# Ranking variants of a minibinder against a VCBS repeat-containing protein

The target was a VCBS repeat-containing protein from Cyanophyceae.

Target sequence: MSRSAGKWQRLSTDSPSNLPSDSASDLPSGLPSDLPSQFINRGWSHGTNVWRRSLSVAIALCLSSCAETAIEATGVETQNVLAGEPASDVAATTTKATEVELNDALEQPRELHEGPVQVRFRYRQDAEAWGGEVQYTLLYNGQPQLEQTQESTAYGGVSLQDLDADGTAEVIIRTYSGGAHCCTSHIIHRWQGDRFETTDTGFRDGEGGSFRDLDGDGRLEFVAFDNAFLYAFSSYAGSFPPSQIWALQDGQLVDVTRQHPAELRAIANQMREAVLTVQADTNEVNGILAGYVAQMILLGEYEQGWAFMLANYDRTSDWGLEIYKDGQVVYRYPDFPAALEAFLTEQGYLPAGGSAAR

Starting binder sequence: MTIDEMKDLIVEFLVEELLNEGKEEAKELVREVLEEFKKVGLNKNQAKLILYAIRGRFFILYRKRGGKAEDAEDINEYMQEELFVIFK

All structures and binding effects described here were computed predictions, not experimental measurements.

## Trial 1: Ile3→Lys, Val11→Met and Asn76→Glu

When the binder carried Ile3→Lys, Val11→Met and Asn76→Glu, its predicted affinity fell sharply. Ile3, in helix 1, had rested against target Cys62 and Ala70, while Val11 and Asn76 had only grazed the target. The variant could not be placed reliably. Lysine may have suited that nonpolar patch poorly, but no single mutation could be blamed. The starting design remained the incumbent.

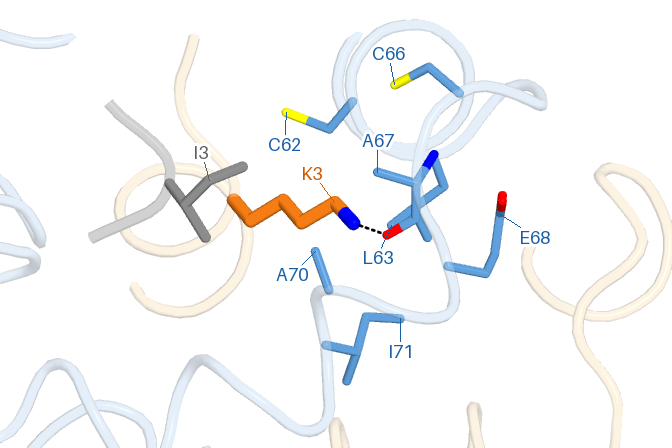
Ile3→Lys near target Cys62, Leu63 and Ala70, with the old side chain gray, the new one orange and target residues blue. Only one of the repeated predictions is pictured each time, with dashes for its possible hydrogen bonds; the text follows the consensus of the predictions, so the two can differ.

## Trial 2: Gln80→Arg

With Gln80→Arg applied, predicted binding was enhanced. Both side chains lay against target Trp130 from helix 4, and arginine may have offered that aromatic ring a cation–π interaction. The binder also shifted: its Tyr52 gained a hydrogen bond to the Trp130 backbone, although some packing on target Tyr236 and Thr74 was lost. This variant became the incumbent.

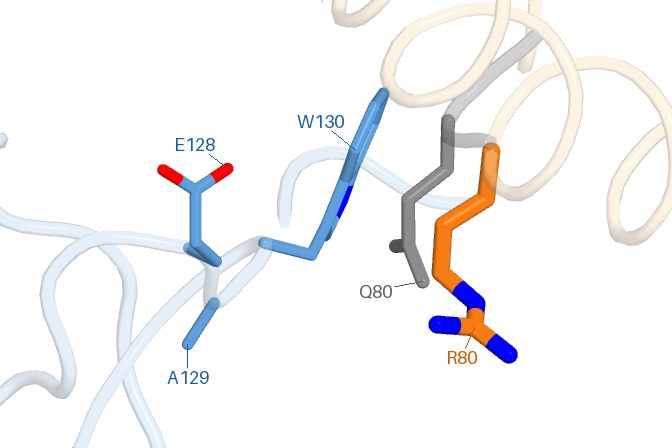
Gln80→Arg beside target Glu128, Ala129 and Trp130.

## Trial 3: Ile50→Leu, Tyr52→Ile and Phe59→Leu

When Ile50→Leu, Tyr52→Ile and Phe59→Leu were put into helix 3, computed affinity rose. Ile50 had only brushed target Leu63, whereas Leu50 settled against target Ile71. Ile52 still met target Trp130 and Tyr176 but gave up the tyrosine's hydrogen bond and wider reach, and Leu59 touched target Ala180 more lightly than phenylalanine had.

As the binder moved, its Lys48 and Arg55 gained hydrogen bonds to the backbones of target Trp130 and Gly179, respectively. Smaller side chains may have let the helix seat better, though their contributions could not be separated. All three mutations were carried forward.

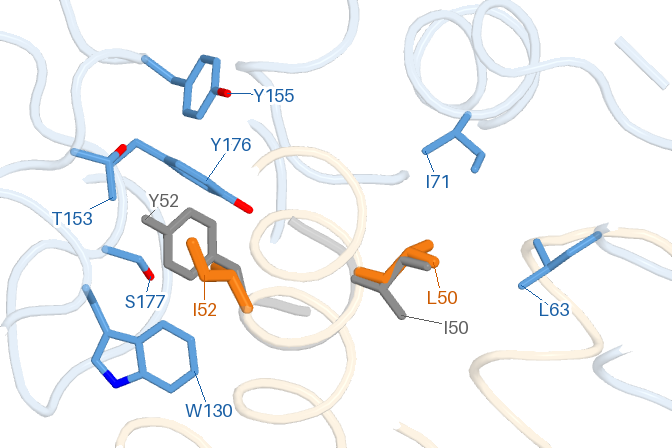
Tyr52→Ile and Ile50→Leu among target Leu63, Ile71, Trp130 and Tyr176.

## Trial 4: Glu21→Met

Introduced into the incumbent, Glu21→Met was a large setback for predicted binding. In helix 1, Glu21 had skimmed target Ser45 and His46. Met21 made only glancing contact with target Lys7, Trp8 and Trp44, and the whole binder docked differently. An exposed hydrophobic side chain may have favored another arrangement, but such light contacts did not explain the size of the loss. The mutation was dropped.

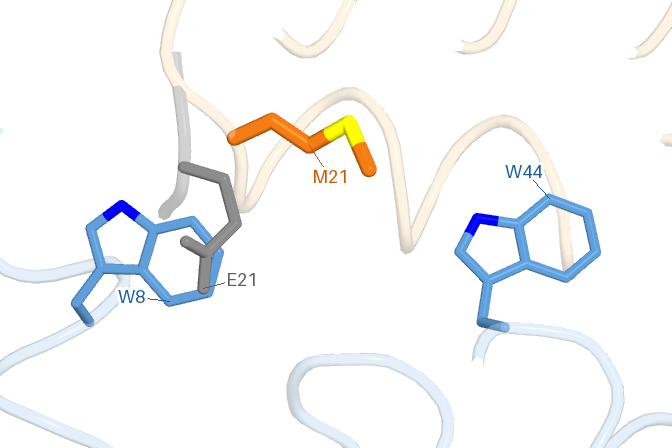
Glu21→Met near target Trp8 and Trp44, with the earlier binder superimposed.

## Trial 5: Arg55→Gln

The binder with Arg55→Gln was predicted to bind more avidly than the incumbent. In helix 3, glutamine preserved arginine's packing against target Trp130 and its hydrogen bond to the Gly179 backbone, but not the bond to Ser177. The binder shifted so that its Phe84 met Trp130 as its Met79 withdrew, and its Arg80 lost contact with target Glu128 and Ala129. A shorter, neutral donor may have been less costly to shield from water here. The mutation was kept.

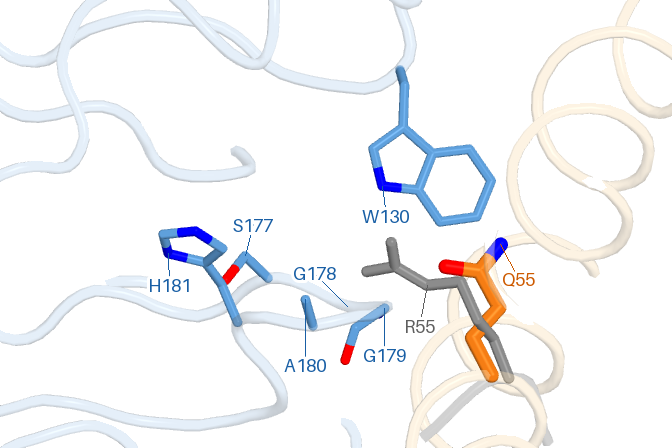
Arg55→Gln beside target Trp130, Ser177 and Gly179.

## Trial 6: Glu16→Ala

When the binder carried Glu16→Ala, its modelled affinity held steady. Both residues leaned on target Trp44 from helix 1, suggesting that this contact did not need the carboxylate. The incumbent kept Glu16.

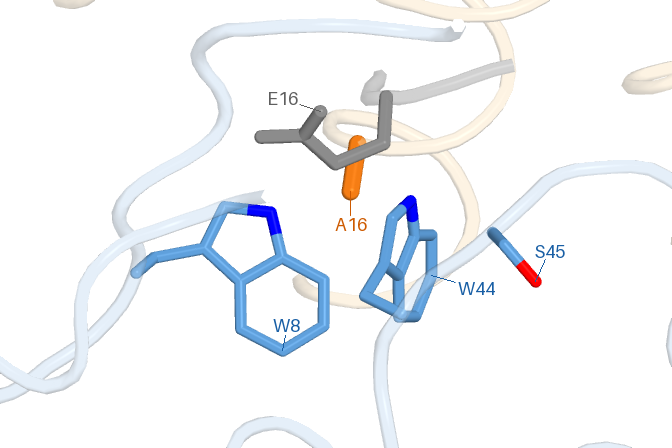
Glu16→Ala near target Trp8, Trp44 and Ser45.

## Trial 7: Leu50→Arg

With Leu50→Arg applied, predicted binding was maintained. Leucine's packing against target Ile71 gave way to faint contacts with Leu63 and Ala70, and binder Gln46, also in helix 3, left Ile71 too. These losses had no clear cost, so that patch may have contributed little. The incumbent was unchanged.

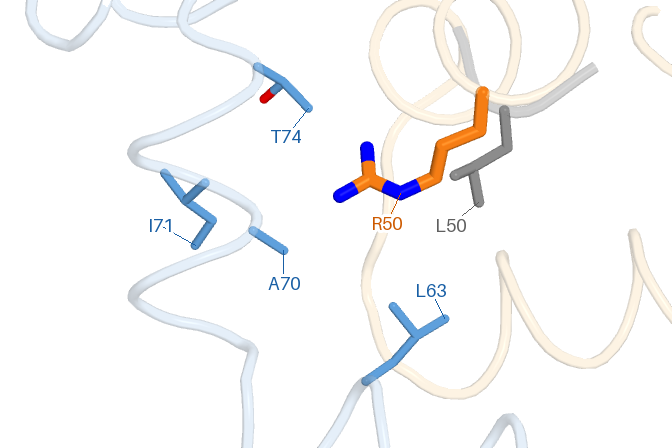
Leu50→Arg near target Leu63, Ala70 and Ile71.

## Trial 8: Glu12→Leu

When Glu12→Leu was put into helix 1, computed affinity held. Glutamate had lightly touched target Ile40, Ser235 and Trp319, and leucine just reached Trp319. The position was probably too loosely enclosed to reward a hydrophobic side chain. Glu12 stayed.

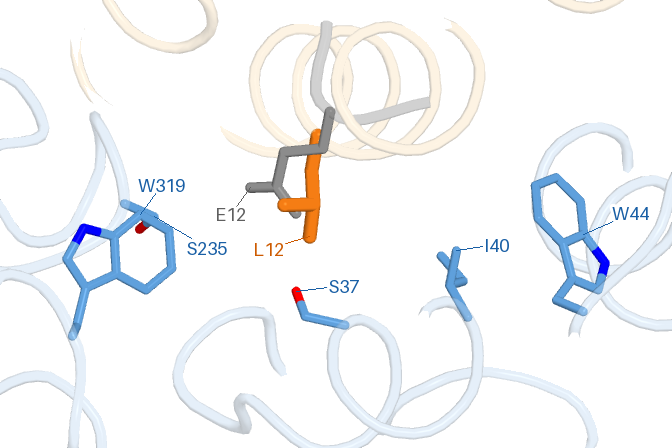
Glu12→Leu among target Ile40, Ser235 and Trp319.

## Trial 9: Val40→Asn

Introduced into helix 2, Val40→Asn was a neutral change for predicted binding. Asparagine sat against target Ala60 and Leu63 as valine had, so a small polar residue seemed acceptable there. A shift drew binder Ile3 and Phe37 off Leu63 without an evident penalty. The mutation was not retained.

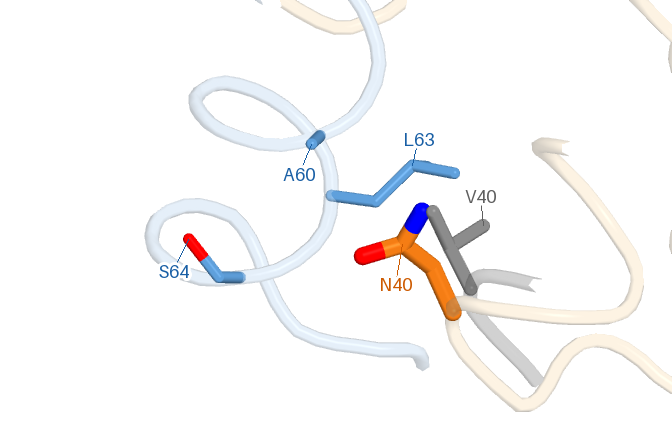
Val40→Asn beside target Ala60, Leu63 and Ser64.

## Trial 10: Leu29→Lys, Glu32→Arg and Glu81→Gln

The binder with Leu29→Lys, Glu32→Arg and Glu81→Gln was expected to bind about as avidly as the incumbent. In helix 2, Leu29 had lain against target Arg52 and Glu32 had formed a salt bridge with it. Neither positively charged replacement held a contact, and binder Glu17 also lost its bridge to Arg52. Position 81, in helix 4, had no lasting partner either way. The Arg52 contacts may have been worth little because water competes for exposed charges. The incumbent stood.

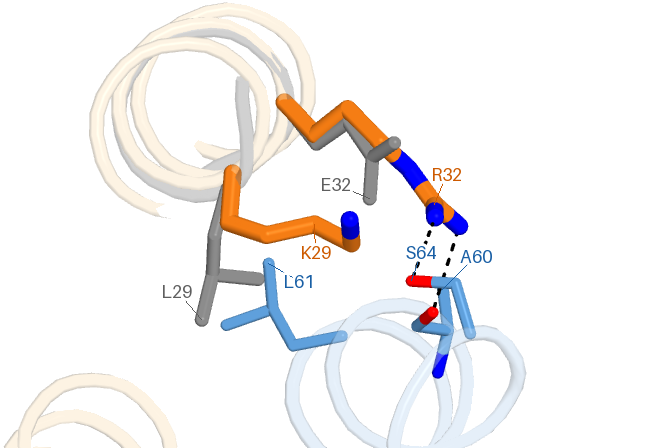
Leu29→Lys and Glu32→Arg with target Ala60, Leu61 and Ser64, and the earlier binder superimposed.

## Trial 11: Ile3→Val

When the binder carried Ile3→Val, its predicted affinity stayed level. The shorter helix 1 side chain met target Cys62 instead of Leu63, apparently trading one nonpolar contact for a comparable one. Ile3 remained.

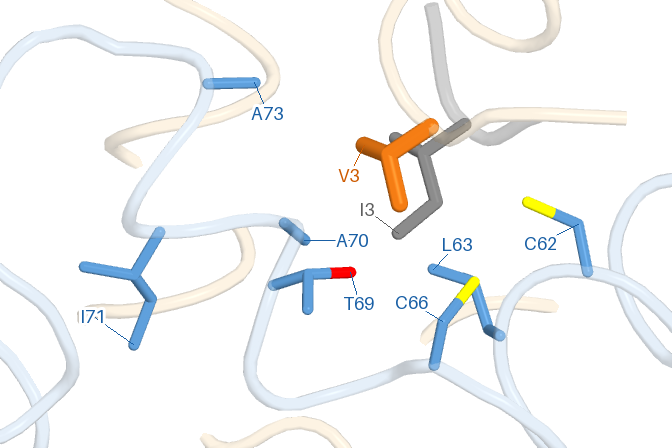
Ile3→Val near target Cys62 and Leu63.

## Trial 12: Leu42→Ile

With Leu42→Ile applied, modelled binding was essentially unchanged. From the loop between helices 2 and 3, leucine had spanned target Leu63 and Ile71, while isoleucine reached only Leu63. As in trial 7, a contact with Ile71 appeared dispensable. The incumbent kept Leu42.

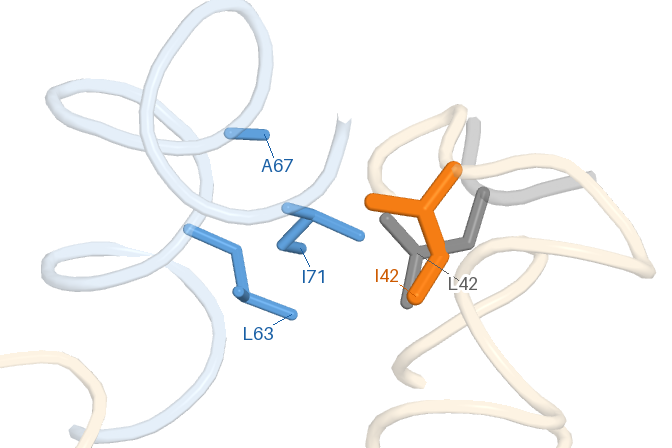
Leu42→Ile beside target Leu63, Ala67 and Ile71.

## Trial 13: Glu17→Pro

When Glu17→Pro was put into helix 1, predicted affinity held. Proline lost glutamate's packing and salt bridge with target Arg52 and found no other partner. The binder shifted, bringing its Glu28 against Arg52 and its Leu29 against target Leu55, which may have compensated. Proline usually strains a helix, although no penalty showed here. Glu17 was retained.

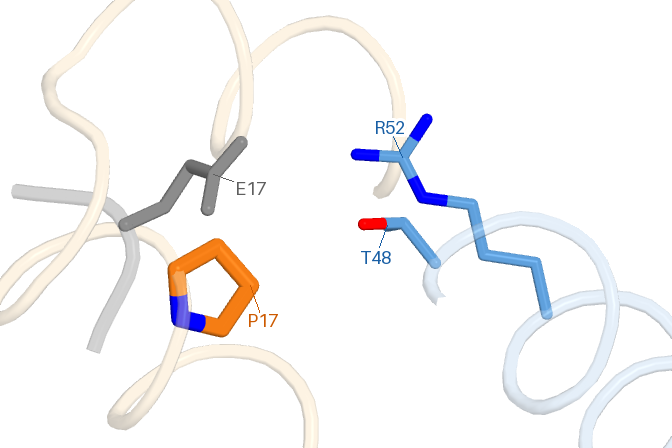
Glu17→Pro near target Thr48 and Arg52.

## Trial 14: Glu77→Asn

Introduced into helix 4, Glu77→Asn was neutral for computed binding. The binder moved somewhat, but neither side chain engaged the target consistently, which probably left little to gain or lose. The incumbent was unchanged.

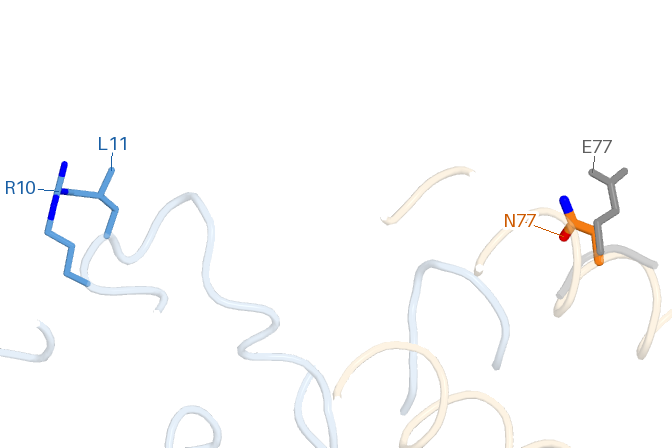
Binder Glu77→Asn with target Arg10 and Leu11.

## Trial 15: Asp4→Trp

The binder with Asp4→Trp was predicted to bind less avidly than the incumbent. In helix 1, aspartate had grazed target Tyr236 and Ala237. Tryptophan instead pressed against target Glu77, Thr78 and Gln79 as the binder shifted. That polar stretch may have been a poor partner for a bulky aromatic ring. The mutation was discarded.

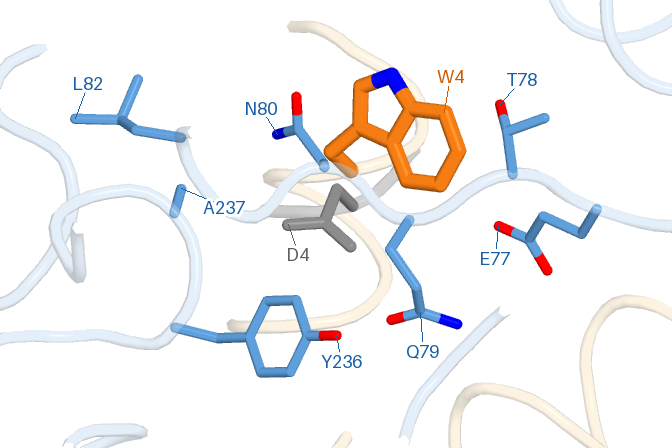
Asp4→Trp among target Glu77, Thr78, Gln79, Tyr236 and Ala237.

## The design with Ile50→Leu, Tyr52→Ile, Arg55→Gln, Phe59→Leu and Gln80→Arg

The best design overall was the incumbent from trial 5, which also carried the mutations of trials 2 and 3. It ranked far above the start for predicted binding, and its interface was modelled with confidence.

Final binder sequence: MTIDEMKDLIVEFLVEELLNEGKEEAKELVREVLEEFKKVGLNKNQAKLLLIAIQGRFLILYRKRGGKAEDAEDINEYMREELFVIFK

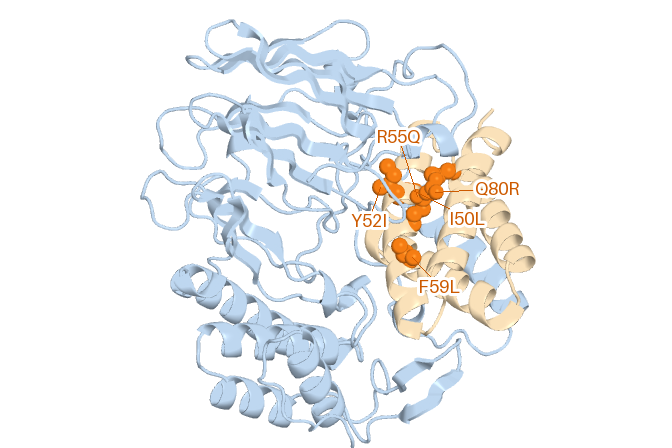
The whole final complex, with the target pale blue, the binder pale orange and side chains that differ from the start as orange spheres.

## What this target wants from a binder

Every step forward involved the surface around target Trp130. The predictions favored arginine over glutamine at binder position 80, against that ring, and the neutral donor glutamine over arginine at 55, reaching the target's Gly179 backbone. They also favored the aliphatic Leu50, Ile52 and Leu59 as a set. Binder Lys48, Leu51, Leu83 and Phe84 completed the packing around Trp130.

Two other patches carried the modelled interface, although the following binder residues were never mutated. Hydrophobic Met6, Leu9, Ile10, Phe13, Val33 and Phe37 covered the target helix bearing Leu55, Ile59 and Leu63. Around target Tyr231 and Tyr236, binder Asp8 and Lys64 supplied hydrogen bonds, while Arg57, Ile60 and Leu61 supplied packing.

The predictions tolerated lost contacts with target Arg52 and Ile71, and accepted either isoleucine or valine at binder position 3. They disfavored replacing the peripheral acids Asp4 and Glu21 with tryptophan and methionine, respectively, as well as the combination of Lys3, Met11 and Glu76.